A largely helical protein surface that mixes exposed leucines and methionines with arginines and aspartates poses a chemical problem: a binder has to cover the nonpolar side chains without stranding charges away from water. The surface here belongs to a DUF1465 family protein from Sandarakinorhabdus, possibly a single domain of it.

Target sequence: MAESSSSTVAGDPALHGPGGADAQGNVASGGVGNANLGSVNRDSRAAVSGGRTRRRSAPLRSHLDALYHDTIAVSEAARRWFDGPGRLWREELPPQPSLAAAMEALGVTTRLLSVMNWLLRPAHDGDVAVVGPIDCPLPPALPADHPLLATEGGPIALASRQLLDRAHQLAGDFGEPT

Starting minibinder, 73 residues in three helices: SDEEYEKELDELDKELDELEKEFENSDDVKSIMNKIKEILVKEGKIFLKYNKDDDDVEAIIISVFLIISAILS

In silico complex, binder last:
């Protein structure tokens, strides 16, 4: 029984939204189908396993696979925009906004490559329990008036930043102890 | 080999880190952007060399090259 909406859901809590739980401005996360109808959740099985805790954390491999597929999808969207309508749009911009858009587009490519490089490290093959650090630093937030944010390129740029943030979170949560 | 692959990428990442520091200390943004583009192209070529069997990797690298080409125009 294939559920494409569920895979979408698995990716991004705001966009996926079982979120019900994501709506969770979550305490360490809050949005998903939360314990609240939880009469079922205090069921003996769930209670035994600590039913209110988030046993729904995917294993590390599942998080890596989701990030991999999302990275491919964002790369395809980025190519279609920046090498298509986005090129025409930039050609009409004055020099300063045109440069700002080009700098961010280059940042998108840097982030996509860095995340993919991190995902493809040989130490991350197979059934892994830990991951290494990712070297690409998180960028400063885009200013609210950045020219890309008024276009379909804005969500693409933000998605690339979220991919990098997810990689940093995984590297922190599942990193080698020091 | 995997070790040679990792070493080549690590060297390019170090160059990228040095350029990012130079970017913070320099007003010549266009020159820094061109150097970053060169490093990203080299990294993409290394990815293609070591991952030719992986259609997904090929697709992402081609996408990156096309985006870089579009912003150079």
């Amino acid at each position: 029984m294939a559920e494409s909406s569920s895979s979408t859901v698995a990716g991004d809590p705001a966009l996926h939204g079982p979120g019900g739980a994501d709506a969770q401005g979550n305490v360490a996360s809050g949005g998903v189908g939360n314990a609240n109808l939880g009469s079922v959740n205090r069921d003996s099985r769930a209670a035994v396993s600590g039913g209110r805790t988030r046993r729904r954390s995917a294993p590390l491999r599942s998080h890596l696979d989701a990030l991999y597929h999302d990275t491919i999808a964002v790369s395809e969207a980025a190519r279609r925009w920046f090498d298509g309508p986005g090129r025409l749009w930039r050609e009409e911009l004055p020099p300063q906004p045109s440069l700002a858009a080009a700098m961010e587009a280059l940042g998108v490519t840097t982030r996509l490559l860095s995340v993919m490089n991190w995902l493809l490290r040989p130490a991350h093959d197979g059934d892994v329990a830990v991951v290494g650090p990712i070297d690409c630093p998180l960028p400063p937030a885009l200013p609210a008036d950045h020219p890309l944010l008024a276009t379909e390129g804005g969500p693409i740029a933000l998605a690339s930043r979220q991919l990098l943030d997810r990689a940093h979170q995984l590297a922190g949560d599942f990193g080698e102890p020091t | 080999s995997d070790e040679e692959y990792e070493k080549e990428l690590d060297e390019l990442d170090k160059e990228l880190d040095e350029l990012e520091k130079e970017f913070e200390n320099s007003d010549d943004v266009k020159s820094i952007m061109n150097k970053i583009k060169e490093i990203l192209v080299k990294e993409g070529k290394i990815f293609l060399k070591y991952n030719k069997d992986d259609d997904d990797v090929e697709a992402i690298i081609i996408s990156v090259f096309l985006i870089i080409s579009a912003i150079l125009s």

All structures are computed, and each gain or loss in binding reflects a model's assessment of the interface, not a measurement. Replacements are always in the binder and are made on the template, the best design so far.

The first design, I67E with I68V, brings a large predicted loss. In the template, I67 on helix 3 lies against the target's A78, R79, F82 and T109, while I68 only grazes L106 and T109. The variant cannot be placed reliably, so its contacts are unknown. Burying a carboxylate in a mostly nonpolar spot is a plausible cost, though I68V may contribute.

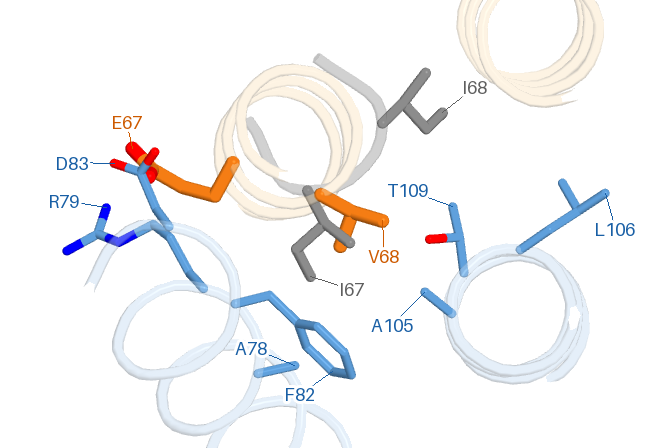
I67E and I68V near target A78, R79, F82, L106 and T109, with old side chains gray, new ones orange and target residues blue. Each close-up shows one of several predicted models, with close polar atoms joined by dashes; only those that persist from model to model count as bonds in the text.

Y5K with S63M also gives a large predicted loss. Y5 on helix 1 only brushes the target's N117 and L120, whereas S63 on helix 3 sits against S75 and R79. Again no dependable pose emerges. Methionine may be too long for the space serine occupies, but that cannot be separated from the loss of the tyrosine ring.

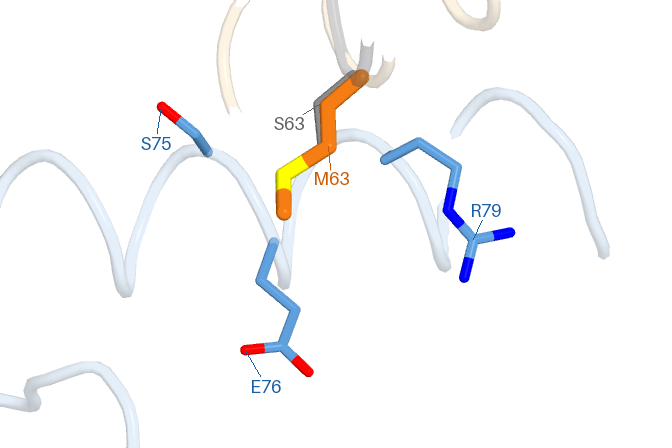
S63M beside target S75, E76 and R79.

L16F and I60F together yield a predicted gain, and this design becomes the template. On helix 1, L16 hardly reaches the target's T110, but F16 rests on L113. On helix 3, F60 keeps the isoleucine's contacts with I72, S75 and M116 and adds L112 and L113. Binder L9 also meets target R121. The rings probably cover the nonpolar patch more fully, though their shares of the gain are unknown.

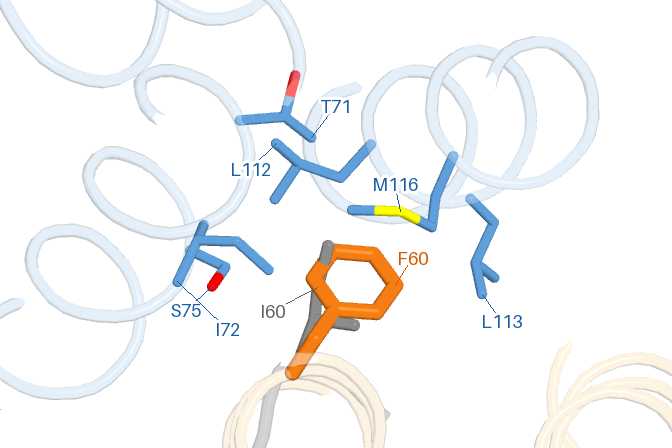
I60F among target I72, S75, L112, L113 and M116.

L9V with E20L, both on helix 1, produces a predicted loss. L9 spans the target's N117 and R121, while the shorter valine reaches only N117. Leucine at 20 gives up the glutamate's contact with P137. The salt bridge from binder E6 to R121 disappears too, suggesting a looser hold on that loop.

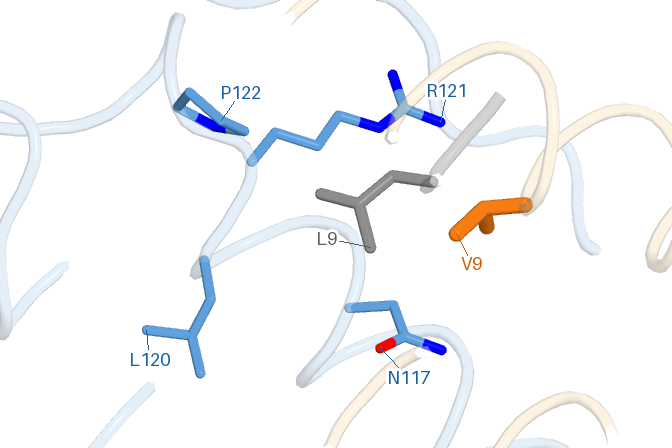
L9V with target N117, L120, R121 and P122.

Pairing L9V with D17L likewise ends in a predicted loss. D17 on helix 1 is only marginally near the target's D135, and neither new side chain finds a lasting partner. The binder shifts, and its E6 and D10 lose their salt bridges to R121. Any relief from removing an acid near D135 appears insufficient.

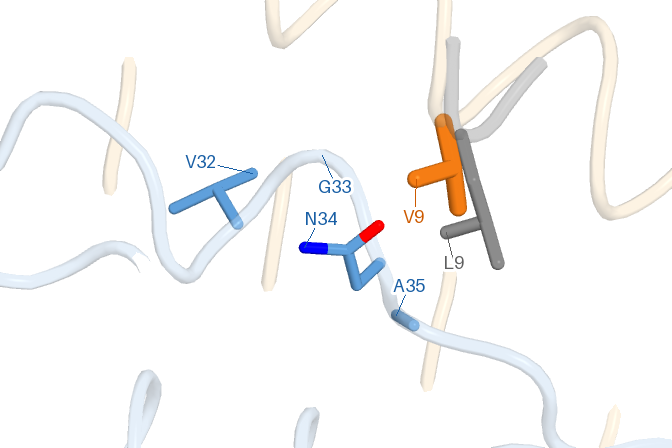
L9V, with the old binder overlaid on the new pose, near target V32, G33, N34 and A35.

A predicted loss follows F47K with D54Y. F47 on helix 2 covers the target's M116, N117 and L120, and lysine holds none of them. Loop residue 54 trades a faint contact with Y68 for one with L120, but the pose moves and binder D2 and Y5 leave P122. A charged, flexible chain is probably a poor substitute for the ring on this patch.

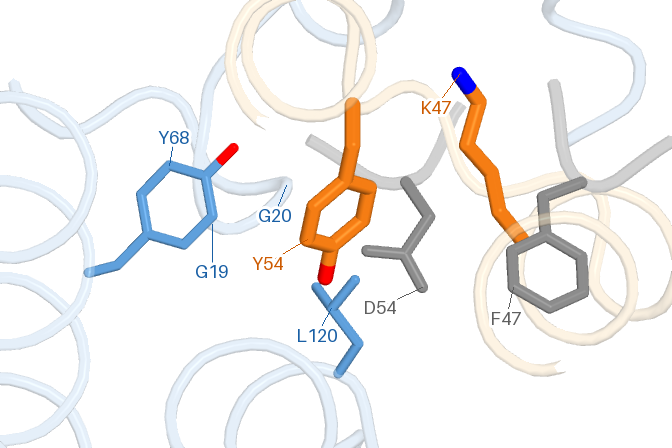
F47K and D54Y, with the old binder overlaid on the new pose, alongside target G19, G20, Y68 and L120.

D2E with the reversion F60I registers a predicted loss. Either acid at position 2 touches the target's P122, but isoleucine at 60 surrenders L112 and L113, and the binder shifts. The missing ring is the likelier cause, although it is not tested alone.

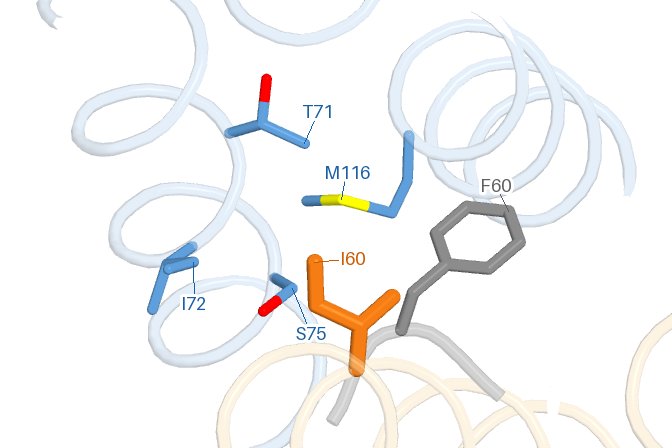
F60I, with the old binder overlaid on the new pose, beside target T71, I72, S75 and M116.

For L9W with the reversion F16L, the result is a predicted loss. Tryptophan keeps the target's N117 but not R121, and leucine at 16 lets go of L113. Binder E6 also loses its hold on R121, P122 and A123. Extra bulk at position 9 does not seem to make up for the ring removed at 16.

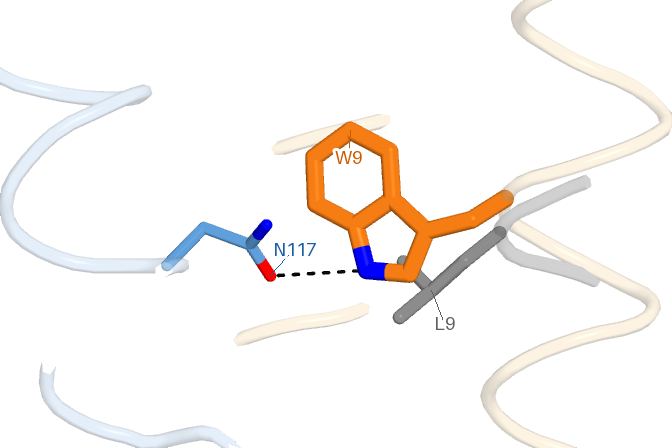
L9W, with the old binder overlaid on the new pose, next to target N117.

F60V with I68Y leads to a predicted loss. Valine retains the target's I72 and S75 but falls short of L112, L113 and M116. Tyrosine at 68 adds L106 to the existing T109 contact, while the pose shifts and binder E6 and L9 part from R121. Added coverage further along helix 3 apparently does not offset what is given up.

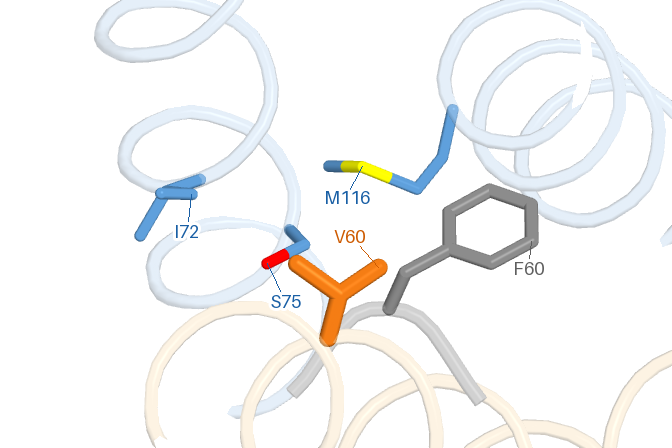
F60V, with the old binder overlaid on the new pose, near target I72, S75 and M116.

E6P with E43D comes out as a predicted loss. E6 forms a salt bridge with the target's R121, leans on P122 and hydrogen-bonds to the A123 backbone. Proline does none of this and may distort helix 1. On helix 2, the shorter D43 leaves L113 and only skims N117 as the binder moves.

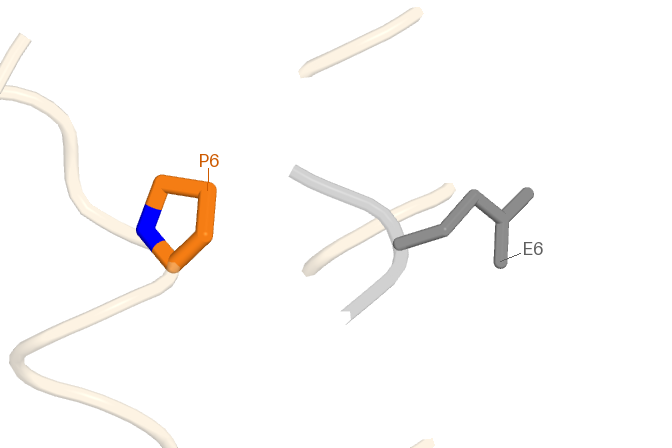
E6P, with the old binder overlaid on the new pose and no target residue close enough to draw.

D56I with F60L causes a large predicted loss. In the template, D56 on helix 3 lies against the target's Y68, and F60 fills the neighboring nonpolar patch. The variant's placement is too uncertain to yield contacts. The result fits a preference for a ring at 60, but losing the aspartate near the start of the helix could also matter.

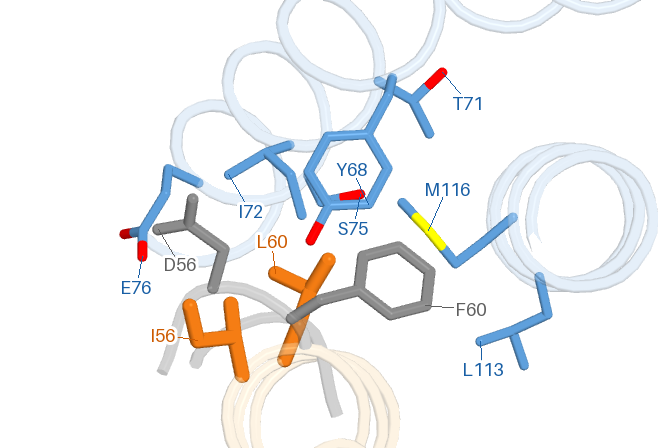
D56I and F60L with target Y68, I72, S75, L113 and M116.

E43Q with L66R delivers a predicted gain, and both are carried into the new template. Q43 stays against the target's L113 and adds a hydrogen bond to its backbone, which an amide can donate and a carboxylate cannot. R66 on helix 3 keeps the leucine's contact with R79 and forms a salt bridge with D83, which may offset the repulsion between the arginines. Binder D13 also gains a hydrogen bond to N117. Neither replacement can be credited separately.

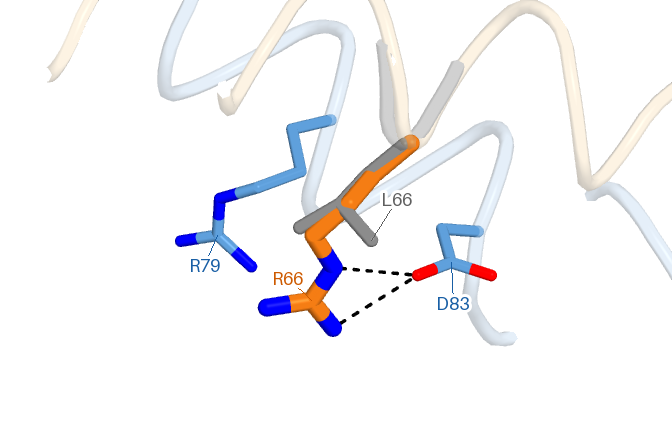
L66R beside target R79 and D83.

Y5R with L9V incurs a large predicted loss. Arginine preserves the tyrosine's hydrogen bond to the target's L120 backbone and its contact with P122. Valine, however, loses R121 and a backbone hydrogen bond to N117. Binder D13 loses its bond to N117 and F16 leaves L113, suggesting that helix 1 is seated less well.

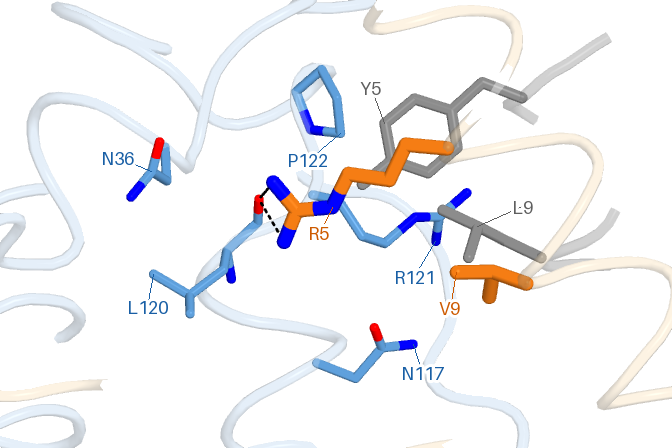
Y5R and L9V with target N117, L120, R121 and P122.

With L9T and A70E, the predicted loss is again large. Threonine scarcely reaches the target's N117 and misses R121. E70 on helix 3 keeps the alanine's backbone hydrogen bond to R90 and gains a salt bridge to R87, but puts negative charge beside D83. The pose shifts, and either that repulsion or the weaker contact at 9 could be responsible.

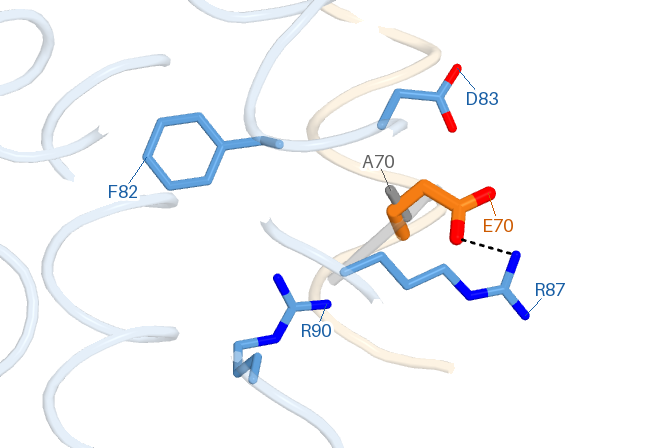
A70E among target F82, D83, R87 and R90.

Y5A with I39F results in a large predicted loss. Alanine forfeits the tyrosine's hydrogen bond to the target's L120 and its contact with P122, and binder E6 detaches from R121, P122 and A123 as the pose moves. Position 39 on helix 2 has no persistent target contact either way. That points toward Y5A, though F39 could disturb the binder's own fold.

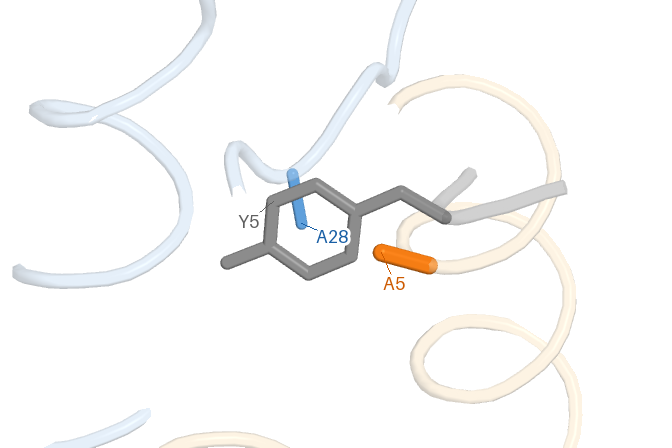
Y5A, with the old binder overlaid on the new pose, near target A28.

The best design overall carries L16F, E43Q, I60F and L66R. It shows a large predicted gain over the start, and its interface is modelled with confidence.

Final sequence: SDEEYEKELDELDKEFDELEKEFENSDDVKSIMNKIKEILVKQGKIFLKYNKDDDDVEAFIISVFRIISAILS

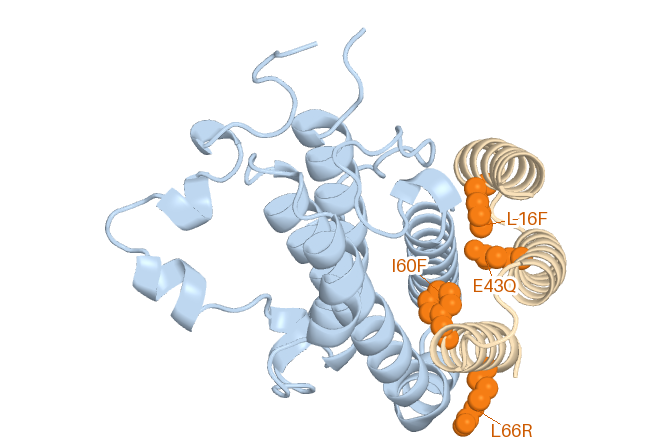
The final complex, with the target pale blue, the binder pale orange and side chains that differ from the start as orange spheres.

The predictions favor broad nonpolar coverage of the target's L112, L113, M116 and L120, supplied between them by binder F16, F47 and F60. Nonpolar I67 suits the spot by F82, while binder F23, I32, M33, I36 and I71 cover L106. Around target N117 to A123, they favor tyrosine at 5, leucine at 9 and glutamate at 6, with binder D10 and D13 also pairing with R121. Polar groups fit where they have partners, as Q43 does at the L113 backbone and R66 at D83.

The replacements to avoid, on these predictions, are smaller aliphatic side chains at 16 or 60, valine, threonine or tryptophan at 9, and charge at 47 or 67. Proline at 6, methionine at 63, glutamate at 70 and removal of the ring at 5 are also suspect. Because every design changes two positions at once, each single-residue preference remains an inference.